The surface we are looking at is an exposed β-strand edge and the helix beside it, on molybdopterin synthase catalytic subunit 1 from Actinomycetes. A minibinder of 66 residues was modelled over this patch. All the structures and binding effects that follow were inferred by computation, and none was observed in an experiment.

Here is the target: MEEITIAAVRETPLSVDEVLDAVTDERAGGTAVFIGTVRDHDHGRDVAALAYSAHPTVEAQLRVIMEKVLSDTSAPGRPVLRMAAVHRVGQLGIGDKAVVVAAAAAHRQEAFEACRRLIDDLKAQVPIWKHQSFEDGADEWVGESGAP

And here is the starting binder: LIVEEVDDNGNRWVADLDDYQQDEDPDFVWVRFIVYDPDGRISGEEMLQSPREDLREMVEEERRRR

Folding the sequences together gives this model.
Amino acid sequence: MEEITIAAVRETPLSVDEVLDAVTDERAGGTAVFIGTVRDHDHGRDVAALAYSAHPTVEAQLRVIMEKVLSDTSAPGRPVLRMAAVHRVGQLGIGDKAVVVAAAAAHRQEAFEACRRLIDDLKAQVPIWKHQSFEDGADEWVGESGAP
Amino acid sequence: LIVEEVDDNGNRWVADLDDYQQDEDPDFVWVRFIVYDPDGRISGEEMLQSPREDLREMVEEERRRR
Repeated sequence: MEEITIAAVRETPLSVDEVLDAVTDERAGGTAVFIGTVRDHDHGRDVAALAYSAHPTVEAQLRVIMEKVLSDTSAPGRPVLRMAAVHRVGQLGIGDKAVVVAAAAAHRQEAFEACRRLIDDLKAQVPIWKHQSFEDGADEWVGESGAP
Repeated sequence: LIVEEVDDNGNRWVADLDDYQQDEDPDFVWVRFIVYDPDGRISGEEMLQSPREDLREMVEEERRRR
């Protein structure tokens, strides 16, 4: 589907410019981009290391999610034109970008809504887990899907 | 001028309409929203590219709602 220009999981640092370039369209009257970053603590404990892992089907499921958002937020005369999403997996440090999503639409309102829906649905549905290691040597697995 | 919207999930989307960035295209600007989860913690940020004319309309609409 040409409207979905990136649906990917990567082990390397994410580029906001790459995602924005991927949703560029001369017909767009608005573009939105959401950037999620790794936080420096969880449950009042200092995080020593963070890793994301993904189920092998993650890119296929991401595309299905994006196709639904595209269909739900496009309207006659007010199309969503392009969408892109990339999630990082592997070892991340504090302040690293974990996810970048963007949407371009004929009007800014639909771009904003598509981008918002995409990040919400991604967090709720995509099979990605984070593993946090703490300074005391303890480890935790925290799911990002399904939890508000 | 600070605007705030709360979405259906309780997240707060906060922008200062006077603190926009000029795009390379002179007809467009970028508005930054800081997104707070229901617990009040920052969950991310969103950058919205908007026509300059639309920013003026957003400011006028917000002033009329007061």

The binder's fourth strand paired with the target's edge, with E45, M47 and Q49 making backbone hydrogen bonds to target I35, V33 and T31. In between, binder E46 and L48 faced the target helix carrying R108, F112, R116 and D120.

The first variant combined E45R and M47L, and introducing them was predicted to lower binding. Both positions had taken part in the strand pairing, and the altered binder could not be placed reliably on the target. With the changes made together, neither could be singled out.

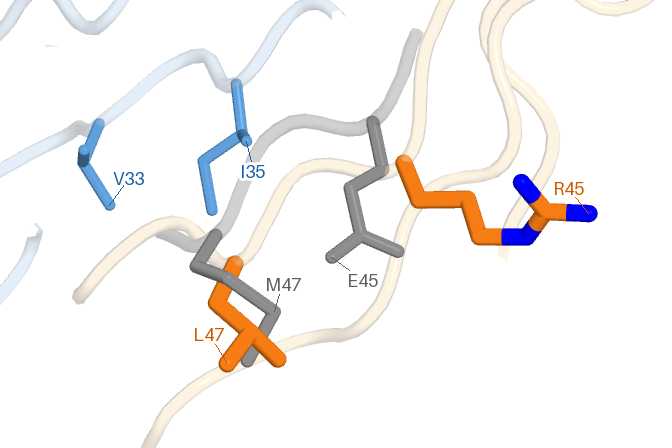
E45R and M47L are laid onto the earlier design's pose near target V33 and I35, with old side chains gray, new ones orange and target residues blue. Here and below, any dashes link polar atoms that lie close in one sampled model; the description keeps to bonds found in a majority of the models.

When L48A was introduced, the modelled complex was weaker. The leucine had rested against target A32, R108 and F112, whereas the alanine variant had no dependable docking arrangement. A methyl group was probably too small to fill that space.

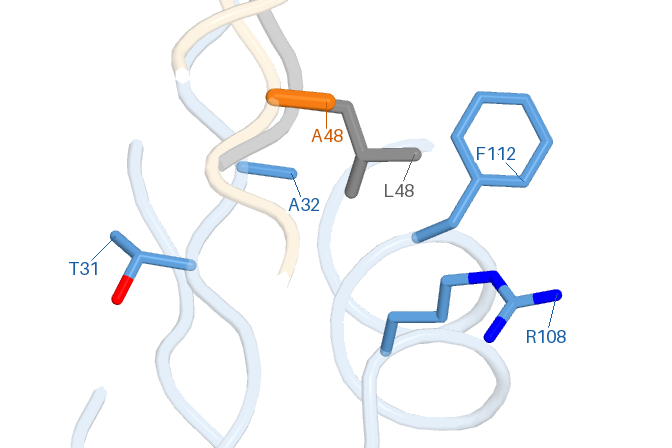
L48A is shown with target T31, A32, R108 and F112.

In the G44S variant, predicted recognition of the target was poorer. This fourth-strand glycine had only grazed target F34 and I35, yet serine left the binder's placement uncertain. Perhaps the site lacked room for a side chain, or needed glycine's backbone freedom.

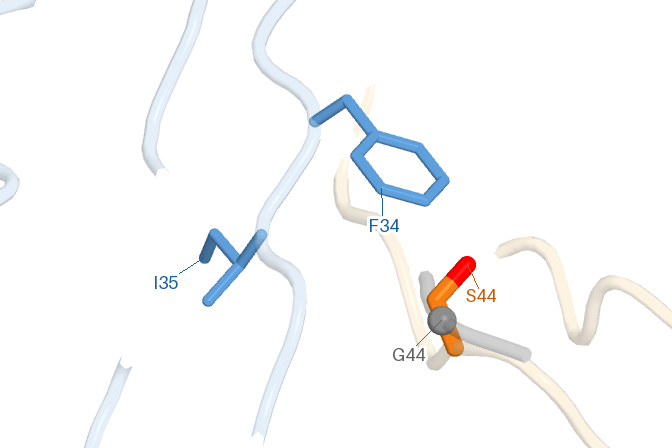
G44S is overlaid on the earlier pose beside target F34 and I35.

Introducing N9H with D54L lowered computed binding. In a binder loop, N9 had hydrogen-bonded to target D120, while D54, on the binder's helix, had formed a salt bridge with target R108. No trustworthy complex emerged. Leucine cannot pair with a charge, although either substitution might have been responsible.

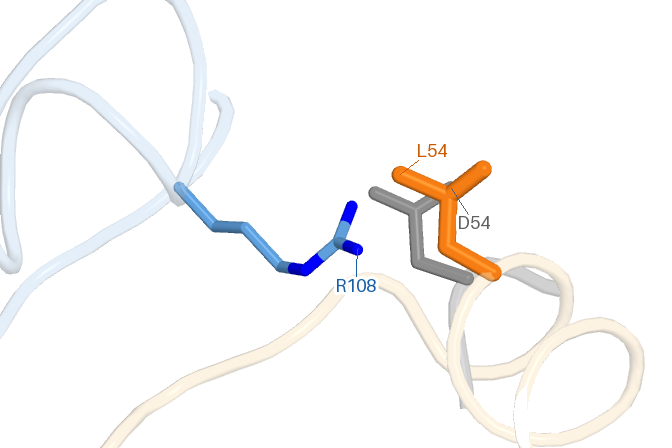
D54L is overlaid on the earlier pose next to target R108.

With W13Y, on the second strand, the predicted complex was tighter, and this became the best design so far. Tyrosine lay against target F112 and R116 just as tryptophan had. The smaller ring may have fitted more comfortably, but the contacts alone did not explain the gain.

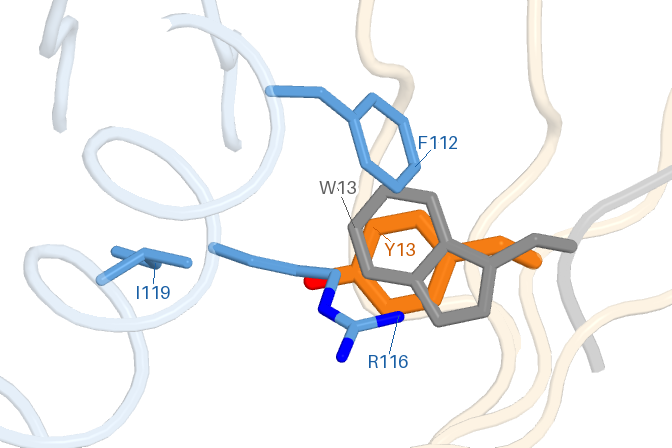
W13Y is shown with target F112, R116 and I119.

In the E45F variant, built on that design, computed recognition was poorer. The backbone bond to target I35 survived, and binder S50 even gained a hydrogen bond to target R108, so the contacts offered no clear reason for the decline.

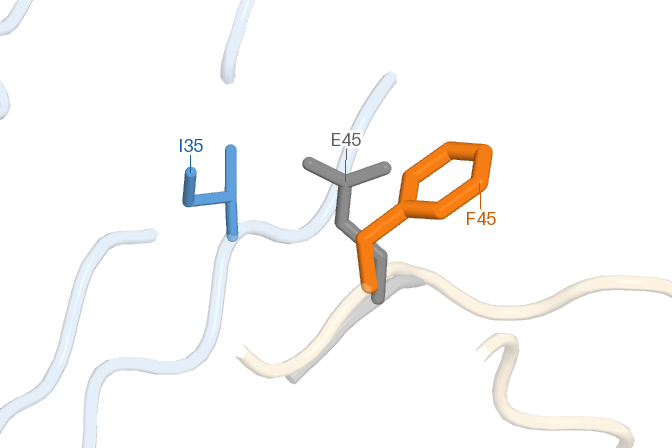
E45F appears beside target I35.

Introducing E5K and M47P was predicted to lower binding sharply, and no convincing pose remained. Binder E5, on the first strand, had formed a salt bridge with target R116, which lysine would tend to repel. Proline lacks the amide hydrogen used in strand pairing, here with target V33. Either change could have been costly.

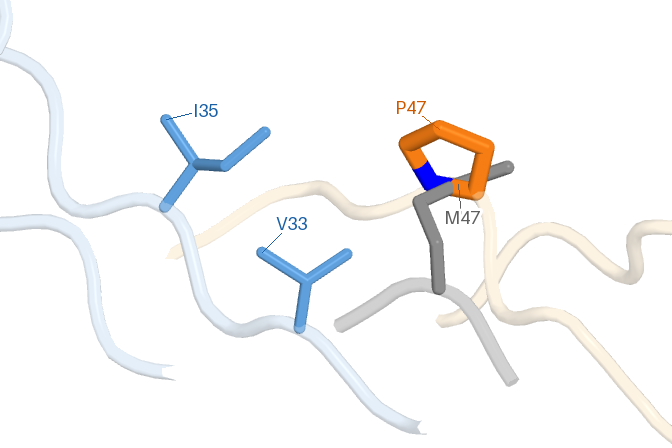
M47P is laid onto the earlier pose near target V33 and I35.

When E45D was introduced, the modelled complex was far weaker. Glutamate had paired through its backbone with target I35, but with aspartate the binding geometry was unresolved. Aspartate is a poor strand former, though that cannot be the whole story at this position, since phenylalanine suits strands and also lost ground.

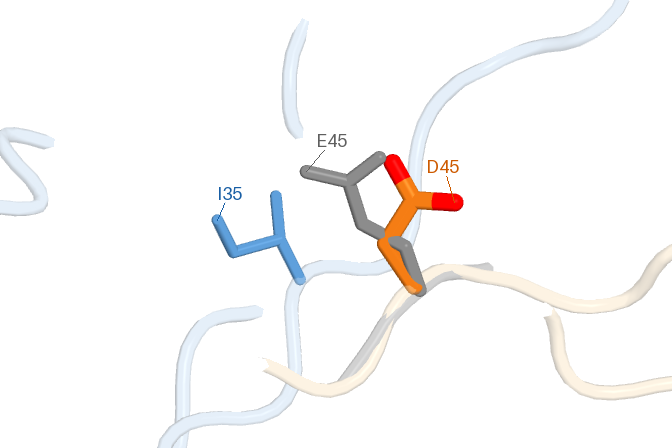
E45D appears beside target I35.

In the M47V variant, predicted recognition was poorer. Valine kept the backbone bond to target V33 but lost methionine's packing against it, and binder M58 lost its contact with target R108. The shorter side chain apparently lacked the reach.

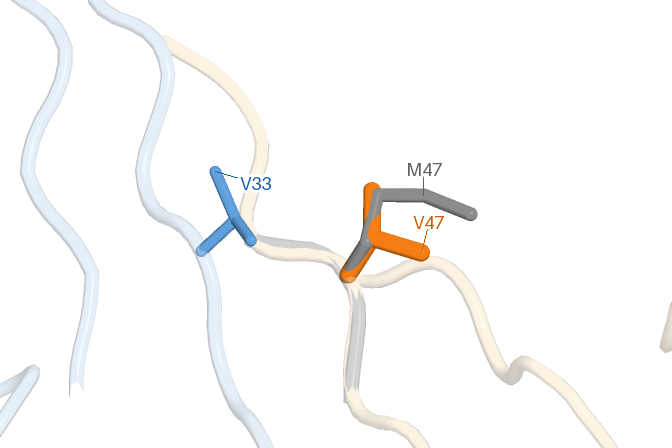
M47V is shown with target V33.

Introducing E46M raised predicted binding greatly. Glutamate had sat against target F112 and C115; methionine kept those neighbors and also reached F34 and R116. Binder I42 gained a backbone hydrogen bond to target R39 as well. A flexible, nonpolar chain probably suited this largely hydrophobic pocket much better than a partly buried charge. E46M joined W13Y in the best design so far.

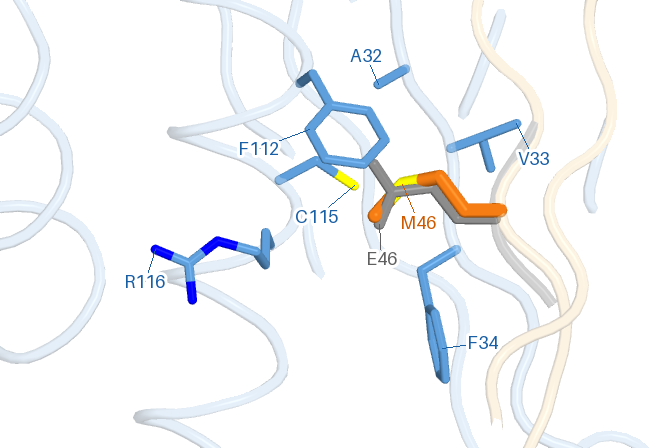
E46M is shown among target A32, V33, F34, F112, C115 and R116.

When N9K and M47L were introduced, the computed complex was about as tight as before, and neither was kept. Lysine gave up the hydrogen bond to target D120, and binder I42 lost its bond to target R39. Leucine preserved both pairing and packing with target V33. That tolerance hinted that E45R had been the trouble in the first variant, although the backgrounds differed.

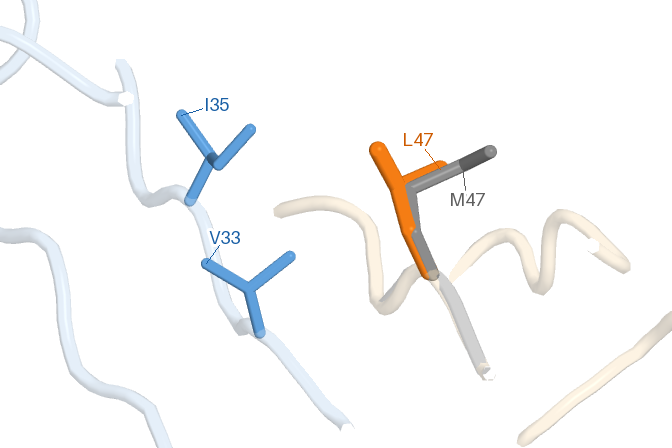
M47L appears with target V33 and I35.

In the variant carrying I42A and M46N, predicted recognition was far poorer. In the binder's loop, alanine lost isoleucine's packing and backbone bond with target R39. In the pocket, asparagine retained only target F112. A short polar residue there plausibly undid methionine's benefit, but the loop change may have shared the blame.

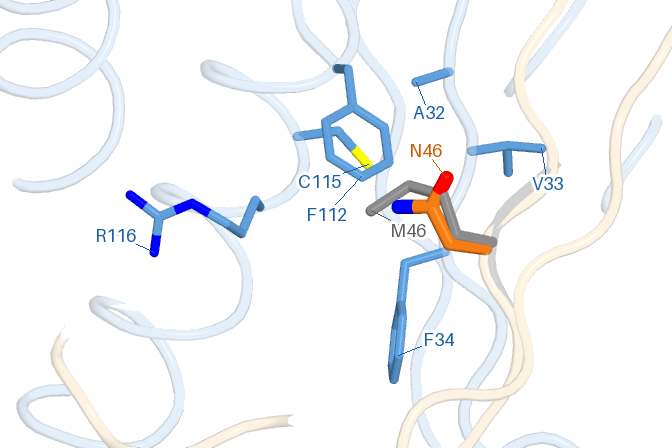
M46N is shown among target A32, V33, F34, F112, C115 and R116.

Introducing S43Y and Q49R, toward opposite ends of the fourth strand, raised computed binding. Serine had scarcely met the target, whereas tyrosine lay against F34 and K123 and hydrogen-bonded to D120, using both its ring and its polar character. Arginine kept the backbone pairing with target T31 but lost glutamine's additional hydrogen bond. Elsewhere, binder W30 and M46 picked up target L20 and A32, and a salt bridge from binder E57 appeared at target R108 as binder P51 lost contact there. Both substitutions were carried forward, with the credit undivided.

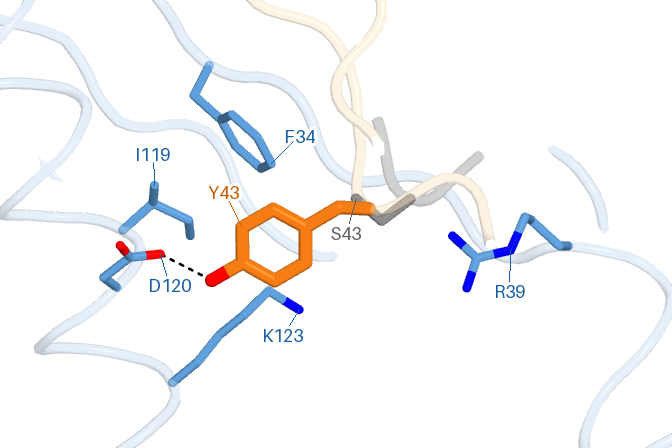
S43Y is shown with target F34, R39, I119, D120 and K123.

When D7Y and M58Q were introduced, the predicted complex was tighter. On the first strand, tyrosine gave up aspartate's salt bridge to target R116 but still leaned on that residue, and it removed a negative charge near target D120. On the binder's helix, glutamine replaced methionine's packing against target R108 with a hydrogen bond. Binder S50 made the same switch, while the E57 salt bridge disappeared and Y43 reached target I119. Reduced repulsion and better polar pairing may each have helped, and both substitutions entered the best design so far.

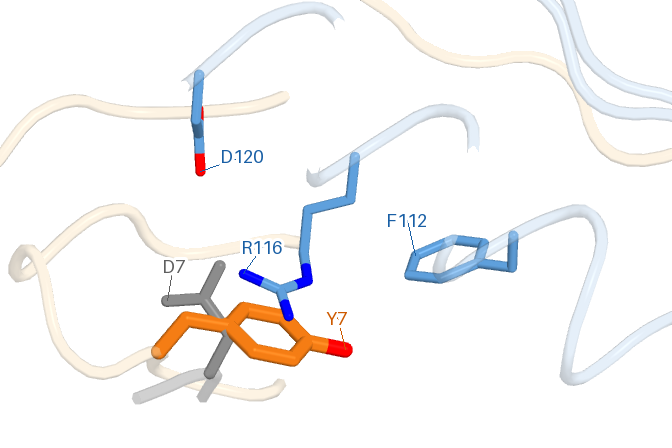
D7Y appears with target F112, R116 and D120.

In the variant with Y7L and Y13M, modelled recognition was poorer. Leucine still touched target R116, but methionine held only F112, losing R116. Binder N11 also lost its hydrogen bond to target D120, and binder Y43 and M46 slipped from target I119 and A32. Flat aromatic rings may have covered this helix face better, though the two positions were not separated.

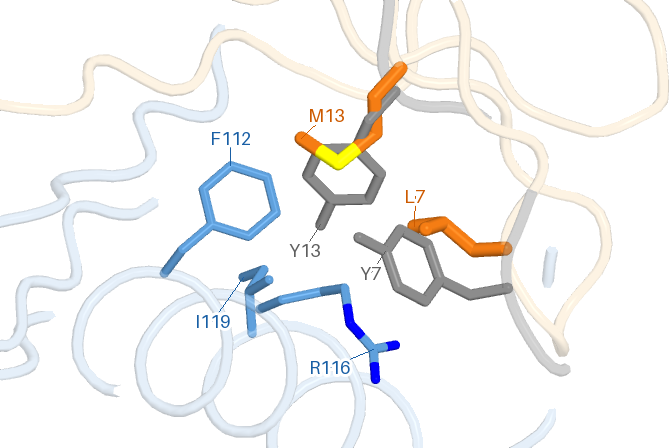
Y13M and Y7L are shown with target F112, R116 and I119.

Introducing Y43S with S50M left predicted binding essentially intact, and the pair was not adopted. Serine surrendered tyrosine's packing and its hydrogen bond to target D120. At position 50, methionine traded a hydrogen bond for packing against target R108, while binder L48 shifted from R108 to A32. Either methionine offset a loss, or the tyrosine mattered less than its contacts suggested.

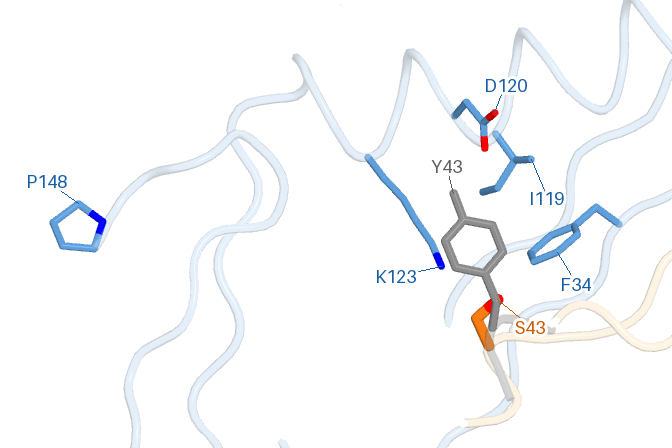
Y43S is shown with target F34, I119, D120, K123 and P148.

The best design overall therefore carried D7Y, W13Y, S43Y, E46M, Q49R and M58Q. Its predicted binding was far better than the starting binder's, and its interface was modelled with confidence.

Here is its sequence: LIVEEVYDNGNRYVADLDDYQQDEDPDFVWVRFIVYDPDGRIYGEMMLRSPREDLREQVEEERRRR

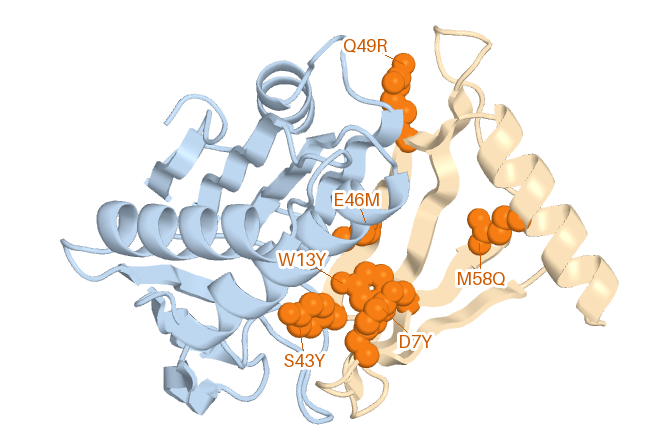
The whole final complex shows the target in pale blue, the binder in pale orange and the side chains that differ from the start as orange spheres.

So what did this target want from a binder? The predictions favored an unbroken strand pairing from binder positions 45, 47 and 49 to target I35, V33 and T31, with glycine at 44, glutamate at 45, and methionine or perhaps leucine at 47. They favored substantial nonpolar side chains around target F112, above all methionine at binder position 46, together with leucine at 48 and tyrosine at 13.

More tentatively, since the evidence came from paired changes, they favored tyrosine at binder position 7 against target R116, tyrosine at 43 with arginine at 49, and aspartate at 54 and glutamine at 58 as polar partners for target R108. They argued against proline or aspartate in the pairing positions tested, against shortening binder residues 47 or 48, and against leaving a charged or short polar side chain at 46.